Target: the ATP synthase epsilon chain from Candidatus Lambdaproteobacteria.

Target sequence: MSLILEIITPKARMVEVETTEVTLPGELGELGVLAGHIPLLTSLKSGVLRYQSVKETKAFAIHFGFAEIFNNRVTVLAKEAEAGALIDGAHAQAEVQRLHEALNSCEKSSKEEAKLIQELTKAETRLLASKS

Starting nanobody sequence: QVKLQESGGGLVQPGESLTLSCAVSVRVSSPQLRGWYRQAPGKQREMVASILSNGRIYYLDSVKGRFTVSRDNTKNTVKLQMNSLKPEDTAIYYCNAWLFLGDDLGEYWGQGTQVTVSS

Predicted complex (target, then binder):
């Protein structure tokens, strides 16, 4: 039994593939999907989506989205999605460091702090996706 | 701003029908999810019916066969036909949508419309 995975952004359909397993960054934690999964519609937090290819696990950084699981099809609607293999891991690592430093020096409870937290979450997700 | 507006709620007797309608204030031309949720007093909100991004339709088991969801993209509306209504269907019904607008994805909710099925 297999699944069809789609990842769709405002700009493109990033992925449409057959796979045996998809792991999603659900709001309450990692959610694993196999064929025969019951219908489920859920929001996704910023995190790493993983799926099985013939020889390897592939990864995408997802930065806000929603997943539809129905009839052995997983459809992800994402504001942004990046293939982990295409992410510059060294750059993502540097961004994480830069954003940690900026957060340490910014005014607490400011609009700047909120923006930095969002940017840090995105950079951390990109780094994680690049490592697999 | 995107606005969802429900209409068609009301008070009915068991076995009667209602049609709910939800209008979206902007033209939507890309994949989206639109559907209906309901919340009875003291209970958690539950999904009732949804048109998925690929056009497939989900129904809550307790309404399957009685409720029908449909959409009219030219009018930017989603409808919920509710037949054979039961007192257990009494709830506030909310329209919900996940929409791509420009380079963004957002989730939107209507204010809700009351459906009451008397005994």
């Amino acid at each position: 039994m297999s699944l069809i995975l789609e990842i769709i952004t405002p700009k493109a359909r990033m992925v449409e593939v057959e796979t045996t397993e998809v792991t999603l960054p659900g709001e309450l934690g990692e959610l694993g999907v196999l064929a025969g999964h019951i219908p489920l519609l859920t929001s996704l937090k910023s995190g790493v989506l993983r799926y099985q290819s013939v020889k390897e696990t592939k990864a995408f950084a997802i930065h806000f989205g929603f997943a539809e699981i129905f009839n052995n099809r997983v459809t992800v609607l994402a504001k942004e999605a990046e293939a982990g293999a295409l992410i510059d891991g060294a750059h993502a690592q540097a961004e994480v460091q830069r954003l940690h430093e900026a957060l340490n020096s910014c005014e607490k409870s400011s609009k700047e702090e909120a923006k930095l937290i969002q940017e840090l979450t995105k950079a951390e997700t990109r780094l994680l996706a690049s490592k697999s | 701003q995107v606005k969802l507006q429900e209409s068609g709620g009301g008070l009915v007797q068991p076995g009667e029908s209602l049609t709910l309608s939800c209008a979206v204030s902007v033209r939507v031309s890309s994949p989206q999810l639109r559907g209906w949720y309901r919340q009875a007093p003291g209970k958690q909100r539950e999904m009732v019916a949804s048109i998925l991004s690929n056009g497939r339709i989900y129904y809550l088991d307790s309404v399957k066969g009685r409720f029908t969801v449909s959409r009219d993209n030219t009018k930017n509306t989603v409808k919920l036909q509710m037949n054979s209504l039961k007192p257990e269907d009494t709830a506030i019904y909310y329209c919900n949508a996940w929409l791509f607008l420009g380079d963004d994805l957002g989730e939107y909710w209507g204010q809700g419309t009351q459906v009451t099925v008397s005994s």

The structures and the binding outcomes described here are all computed, with the outcomes estimated from predicted interfaces; none has been measured, and whether any of these designs really binds is unknown.

Counting residues sequentially along each chain, L52 sits in CDR2 of the starting nanobody, which is the first running best. There it lies against the target's L41, E68 and F70. What happens if a positively charged side chain takes its place, through the substitution L52K?

Result: L52K is predicted to bind much more weakly, so the starting design remains the running best. The leucine's contacts with L41, E68 and F70 are replaced by nothing dependable, because the model cannot settle on a reliable placement for the variant. Lysine could in principle be drawn to the acidic E68, but a likely reason for the loss is that its charge is poorly suited to the greasy surface of L41 and F70.

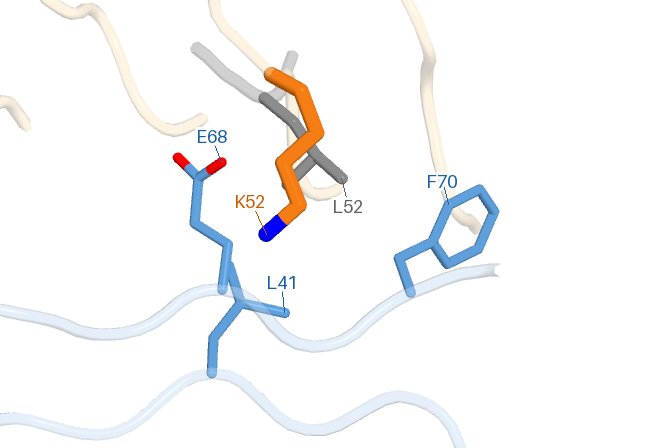
L52K, with the old side chain in gray, the new one in orange and the target's L41, E68 and F70 in blue. Here and below, any dashes link polar atoms that lie close in one sampled model; the text goes by what most predictions agree on, which may be fewer bonds.

W98 is in CDR3, where its large aromatic side chain touches the target's S43, F64, G65 and F66. Does the interface do better or worse with a smaller, purely aliphatic side chain, W98I?

Result: This design is predicted to bind more tightly, and it becomes the running best. I98 touches fewer target residues, only L41 and F66, but both are hydrophobic. Nearby, the binder's L105 and E107 each gain contact with F66, while L33 loses F66 and L52 loses L41. Perhaps a compact greasy side chain matches this patch better than a bulky ring and lets its neighbors share F66.

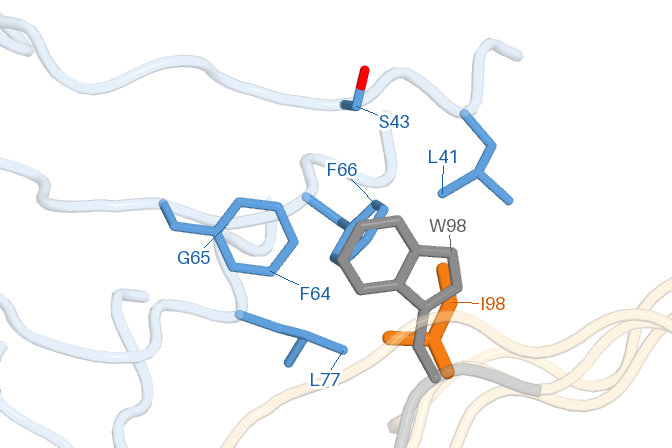
W98I, shown with the target's L41, S43, F64, G65, F66 and L77.

F100, also in CDR3, nestles among the target's I8, T9, P10 and L77. Can a small, partly polar side chain do the same job, as in F100T?

Result: Predicted affinity is much lower, and the running best keeps F100. The phenylalanine's four contacts have no trustworthy counterpart in the variant, whose position against the target is left uncertain. Threonine is much smaller than phenylalanine and less hydrophobic, so it probably leaves much of this greasy surface unfilled.

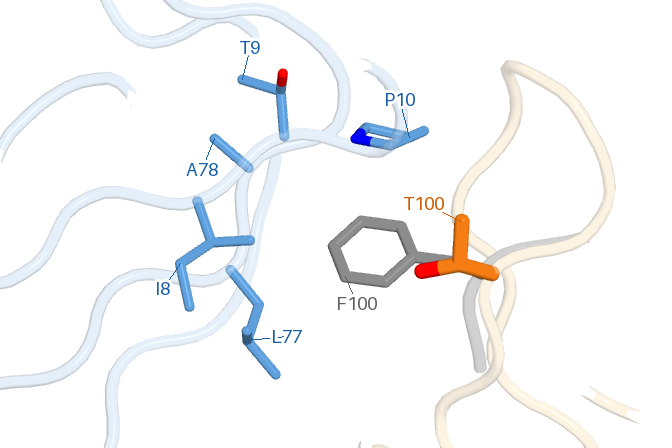
F100T, shown with the target's I8, T9, P10, L77 and A78.

Size may not be the only thing that matters here. What if position 100 receives a long side chain that carries a positive charge, F100K?

Result: F100K is expected to be a much weaker binder than the running best, which is unchanged. Again the contacts of F100 with I8, T9, P10 and L77 give way to an unreliable predicted placement. Lysine has length, but its charge is a poor partner for hydrophobic residues such as I8, P10 and L77, which plausibly accounts for the drop.

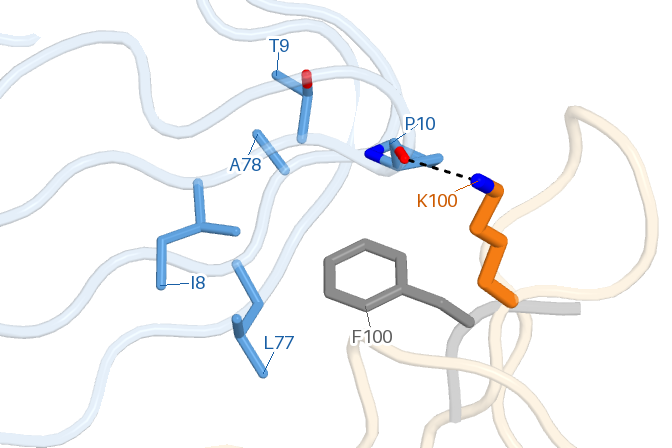
F100K, shown with the target's I8, T9, P10, L77 and A78.

Methionine is long and hydrophobic without being charged. Is that enough to stand in for the aromatic ring, in F100M?

Result: The substitution is predicted to destabilize the complex, though less severely than threonine or lysine at this position, and F100 stays in the running best. M100 reaches exactly the same target residues as F100 did: I8, T9, P10 and L77. The list of contacts therefore doesn't explain the loss. One possibility is that a flexible chain fills the site less well than a flat aromatic ring.

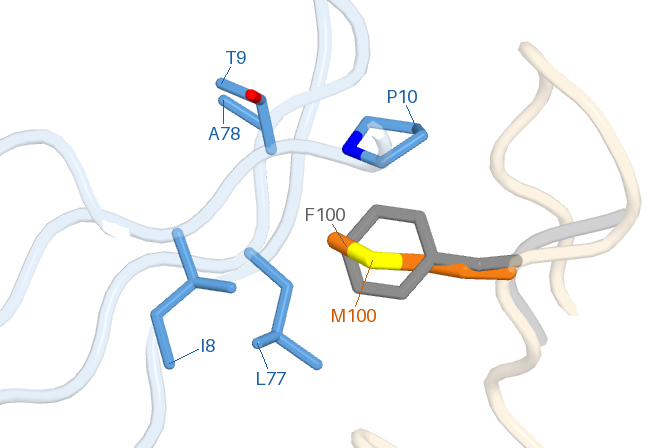
F100M, shown with the target's I8, T9, P10, L77 and A78.

G102 lies further along CDR3 and makes only a faint contact with the target's P10. Could a large aromatic side chain here find something to hold, as in G102W?

Result: Much weaker binding is predicted, and the running best still has G102. W102 finds no lasting contact with the target, and even the faint touch on P10 is gone. The only gain is elsewhere, where the binder's L105 now meets G65. These contacts don't account for so large a loss; a bulky side chain may simply be hard to accommodate where there was none.

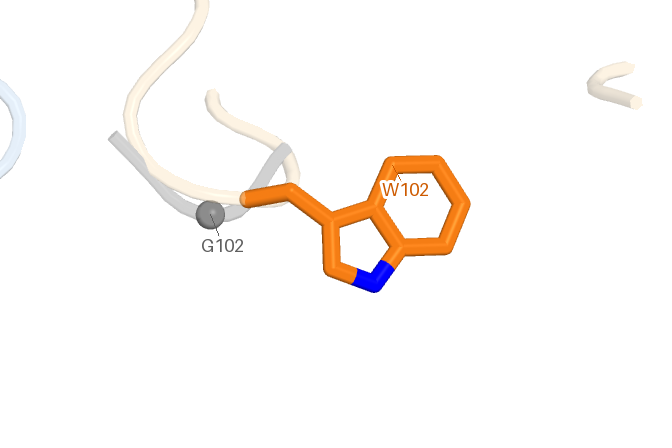
G102W, where no target residue is close enough to be drawn.

In the running best, I98 rests on the target's L41 and F66. Histidine also has a ring, but a polar one. How does I98H compare?

Result: I98H is expected to be a much weaker binder, so I98 is kept. H98 still touches L41 and F66, yet the binder as a whole shifts. S53 in CDR2 loses both its hydrogen bonds to E68, one of them from its backbone, as well as its contact with L77. New contacts from P31 to P10, R56 to R73 and F100 to A78 don't make up for this. Histidine's polarity is probably a poor match for the hydrophobic pair beneath it.

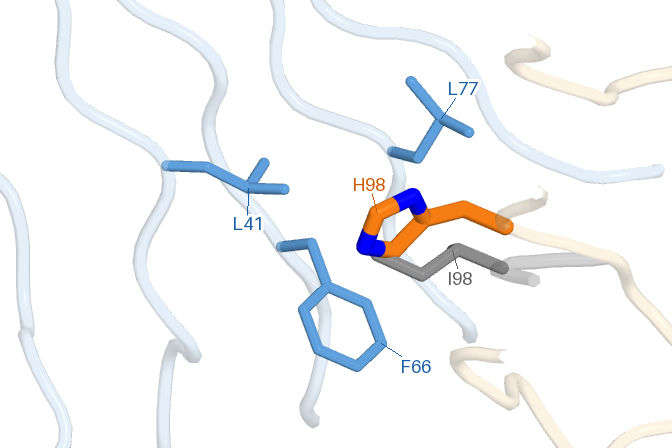
I98H, shown with the target's L41, F66 and L77.

L33 in CDR1 touches the target's L41 and E68. Would a larger aromatic side chain gain more surface, as in L33F?

Result: The design is predicted to bind more weakly than the running best, which keeps L33. F33 holds on to E68 but exchanges L41 for L77, and the binder's S53 loses its own contact with L77. The new ring thus appears partly to displace a neighbor, and its extra bulk may be more than this spot can comfortably take.

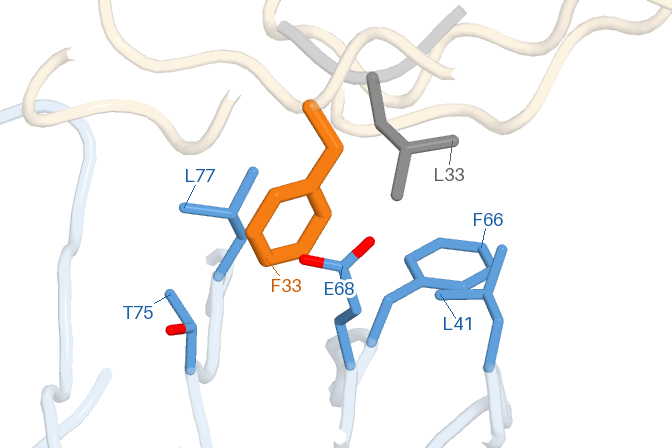
L33F, shown with the target's L41, F66, E68, T75 and L77.

Two CDR3 positions change together next: I98T puts a smaller, more polar side chain over L41 and F66, and G102F adds an aromatic ring where glycine faintly meets P10. What does the pair do?

Result: Together they are predicted to lower affinity, and neither is carried forward. T98 keeps F66 but loses L41, while F102 makes no lasting contact with the target. The binder's L52 picks up L41, and L105 trades F66 for F64. Threonine's weaker hydrophobic character may contribute, but the two substitutions were not separated, so the loss cannot be assigned to either.

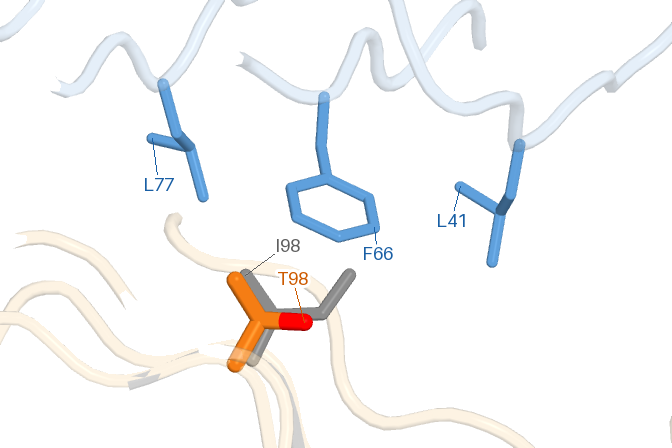
I98T, from the design that also carries G102F, shown with the target's L41, F66 and L77.

Another pair: in CDR2, I57V trims a side chain that only grazes the target's F70; in CDR3, F100Y keeps the aromatic ring but adds a hydroxyl group. Is this a gain or a loss?

Result: The pair is predicted to stabilize the complex, and the design with V57 and Y100 is the new running best. Y100's side chain hydrogen bonds to the backbone of I8 and A78 and rests on P10, L77 and A78. V57 has no lasting target contact. The binder also shifts: L33 exchanges L41 for L77, Y37 gains L41, M47 gains P39, and L52 loses E68 and F70. Tyrosine's ability to combine ring contacts with hydrogen bonds is an attractive explanation, but this design alone cannot divide the credit.

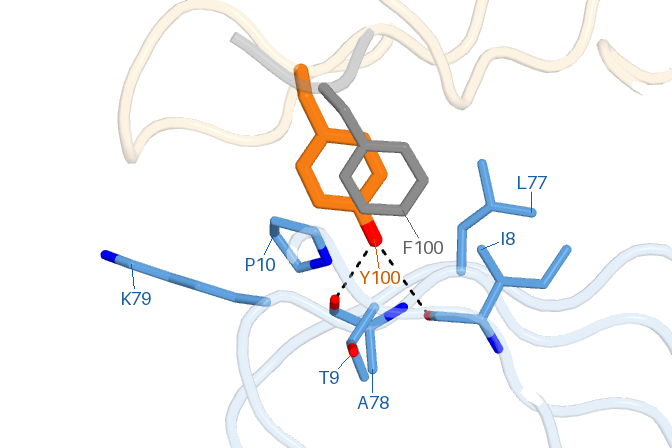
F100Y, from the design that also carries I57V, shown with the target's I8, T9, P10, L77, A78 and K79.

That pair can be partly untangled. With Y100 left in place, what follows if position 57 goes back to isoleucine, V57I?

Result: Predicted affinity is lower, so V57 stays in the running best. Neither V57 nor I57 has a lasting contact with the target, so any effect must be indirect. The binder shifts again: L33 returns from L77 to L41, P31 swaps I8 for L77, L52 regains E68, and Y37 loses L41. The contacts don't show why valine is preferred, but the comparison does suggest that I57V helps when Y100 is present.

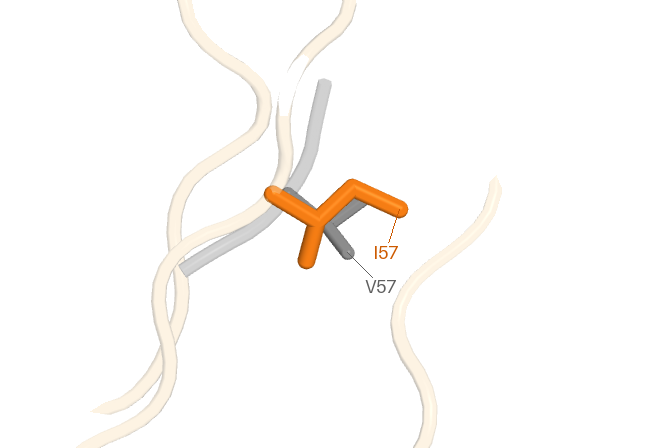
V57I, where no target residue is close enough to be drawn.

Now two CDR3 contact residues change at once. I98F puts an aromatic ring where isoleucine touches the target's L41, F66 and L77, and L105Y puts a larger, more polar one where leucine touches G65, F66 and A78. Can the interface adapt?

Result: The double variant is expected to be a much weaker binder, and the running best retains I98 and L105. Neither new side chain has a dependable predicted placement, so its contacts can't be read. Two larger rings may crowd the shared surface around F66, but nothing here shows which one does more harm.

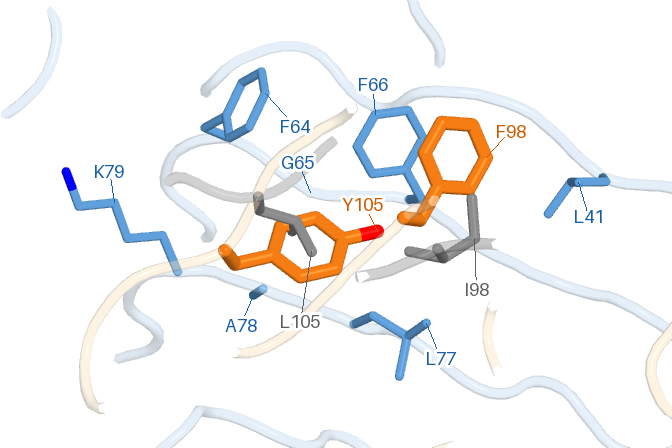
I98F and L105Y, shown with the target's L41, F64, G65, F66, L77, A78 and K79.

L105 can also be tested by itself. What if its side chain becomes smaller and more polar, L105T?

Result: This single substitution is predicted to destabilize the complex severely, and L105 remains in the running best. The leucine's contacts with G65, F66 and A78 are not replaced by any reliable arrangement. Because nothing else changed, the loss belongs to position 105. Threonine offers less hydrophobic surface than leucine, which is a plausible cause.

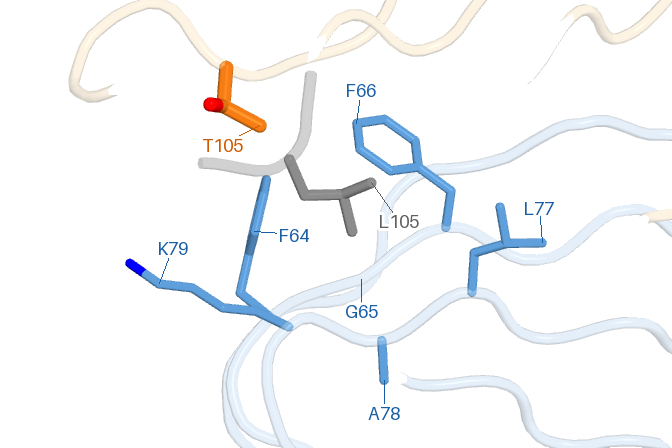
L105T, shown with the target's F64, G65, F66, L77, A78 and K79.

S50 in CDR2 hydrogen bonds with the target's E68. What if S50G removes that side chain while L105Y again changes the CDR3 leucine that touches G65, F66 and A78?

Result: Much weaker binding is predicted for the pair, and the running best is unchanged. The model gives no trustworthy placement for either G50 or Y105. Glycine has no side chain with which to hydrogen bond, and tyrosine is bulkier and more polar than leucine, so either could plausibly hurt. Their shares remain unknown.

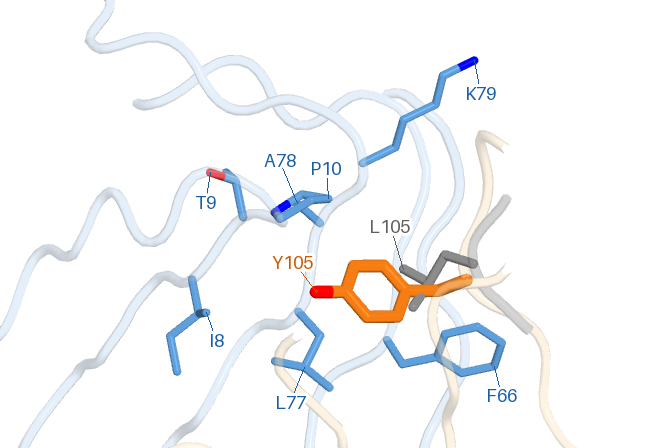
L105Y, from the design that also carries S50G, shown with the target's I8, T9, P10, F66, L77, A78 and K79.

The running best now has L33 against the target's E68 and L77, a different setting from before. Does L33F fare differently here, joined by D103H in CDR3, where the aspartate only grazes K79?

Result: The pair is predicted to bind more weakly, so L33 and D103 both stay. F33 actually touches more of the target, namely F66, E68, T75 and L77, and H103 still only grazes K79. D104 gains a salt bridge with K79 and L105 gains L77, but Y37 loses L41 and M47 loses P39 and L40. The larger ring may again disturb its surroundings, though the part played by D103H is not isolated.

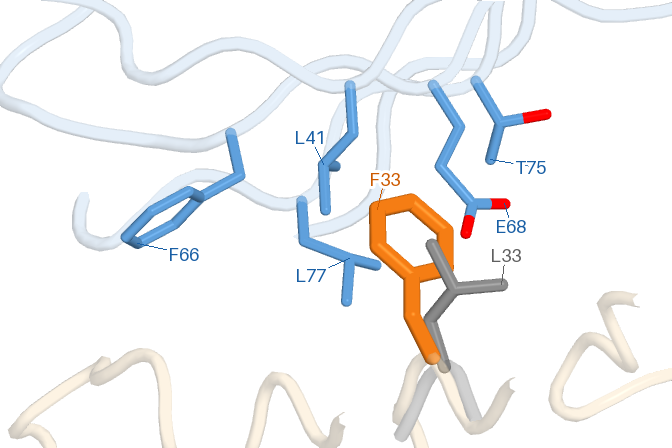
L33F, from the design that also carries D103H, shown with the target's L41, F66, E68, T75 and L77.

Y58 in CDR2 touches the target's F70, N71 and R73 and hydrogen bonds to R73. What if that ring and its hydrogen bond are exchanged for a flexible, greasy side chain, Y58M?

Result: Y58M is expected to be a stronger binder, and it joins the running best. M58 gives up N71 and R73 but now lies against P39, L41 and F70. With the shift in the binder, P31 gains L77, L52 gains E68, and L33 moves from L77 to L41, while Y37 loses L41 and M47 loses P39. Methionine's hydrophobic character probably suits its new neighbors, enough to outweigh the lost hydrogen bond.

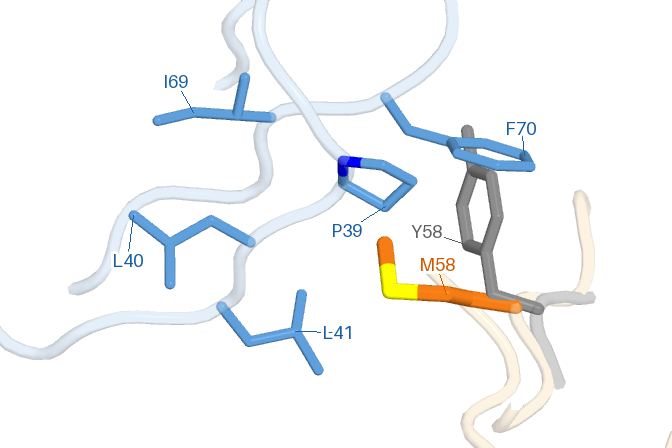
Y58M, shown with the target's P39, L40, L41, I69 and F70.

R56, also in CDR2, lies against the target's F70. How much does that long, charged side chain matter, if R56S cuts it down to a small polar one?

Result: Almost nothing changes: predicted affinity is about the same, and the running best keeps R56. S56 has no lasting contact with the target, so the contact with F70 is lost without a noticeable penalty. That contact therefore seems to contribute little to predicted binding.

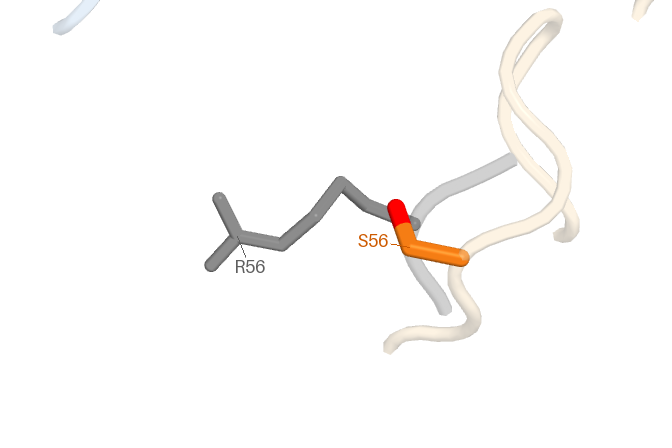
R56S, where no target residue is close enough to be drawn.

One more pair alters two contact residues. M58V shortens the side chain resting on the target's P39, L41 and F70, and Y100W replaces the tyrosine with a larger aromatic residue. Y100 touches T9, P10, L77 and A78 and hydrogen bonds to the backbone of I8 and A78. What becomes of the complex?

Result: The pair is predicted to bind much more weakly, and neither substitution is kept. W100 still touches T9, P10, L77 and A78, but the hydrogen bonds to I8 and A78 disappear. V58 keeps F70, gains N71 and loses P39 and L41. The binder shifts too, with L33 exchanging L41 for L77 and L52 losing E68. The lost hydrogen bonds are a reasonable suspect, but the two changes cannot be told apart.

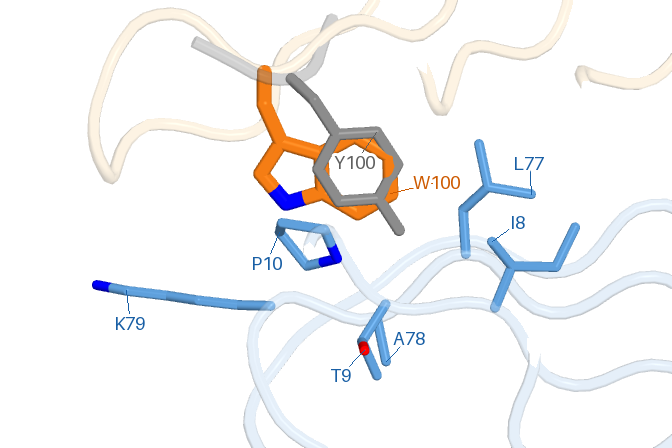
Y100W, from the design that also carries M58V, shown with the target's I8, T9, P10, L77, A78 and K79.

The overall best is therefore the design that took on Y58M. It differs from the starting nanobody by W98I, I57V, F100Y and Y58M, and is predicted to bind much more tightly than that starting point.

Final nanobody sequence: QVKLQESGGGLVQPGESLTLSCAVSVRVSSPQLRGWYRQAPGKQREMVASILSNGRVMYLDSVKGRFTVSRDNTKNTVKLQMNSLKPEDTAIYYCNAILYLGDDLGEYWGQGTQVTVSS

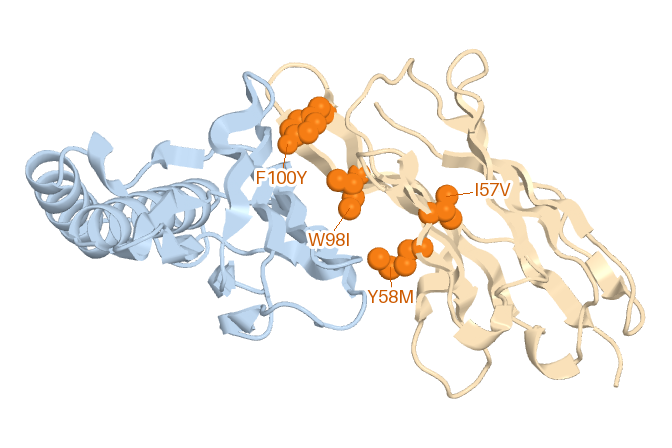
The whole final complex, with the target in pale blue, the binder in pale orange and the side chains that differ from the start as orange spheres.

What does this target want from a binder? The predictions favor a largely hydrophobic CDR surface, supported by a few well-placed polar contacts. Position 100 is central: it meets T9, P10, L77 and A78, and favors an aromatic side chain. Threonine and lysine do badly there, and methionine falls short. Tyrosine, which adds hydrogen bonds to the backbone of I8 and A78, looks best, although it arrived with I57V, and tryptophan was tried only alongside M58V.

Position 105 favors leucine against F66, L77, A78 and K79. Threonine alone is costly, and tyrosine appeared only in losing pairs. Position 98 favors isoleucine on F66: tryptophan and histidine are worse, while threonine and phenylalanine were tested only with other changes. In CDR2, position 52 favors a greasy side chain near F70 and tolerates lysine poorly, and position 58 favors methionine over tyrosine against P39, L41 and F70. Position 33 favors leucine; phenylalanine lost both by itself and with D103H.

Among the polar contacts, S53 hydrogen bonds to E68, including through its backbone, and D104 forms a salt bridge with K79. Both are worth preserving, though neither was tested directly. R56 seems free to change, at least to serine. Bulk at G102 is best avoided, firmly for tryptophan and more tentatively for phenylalanine. Finally, counting contacts is not enough: M100 kept every contact of F100 and F33 gained some, yet the designs carrying them were predicted to be weaker.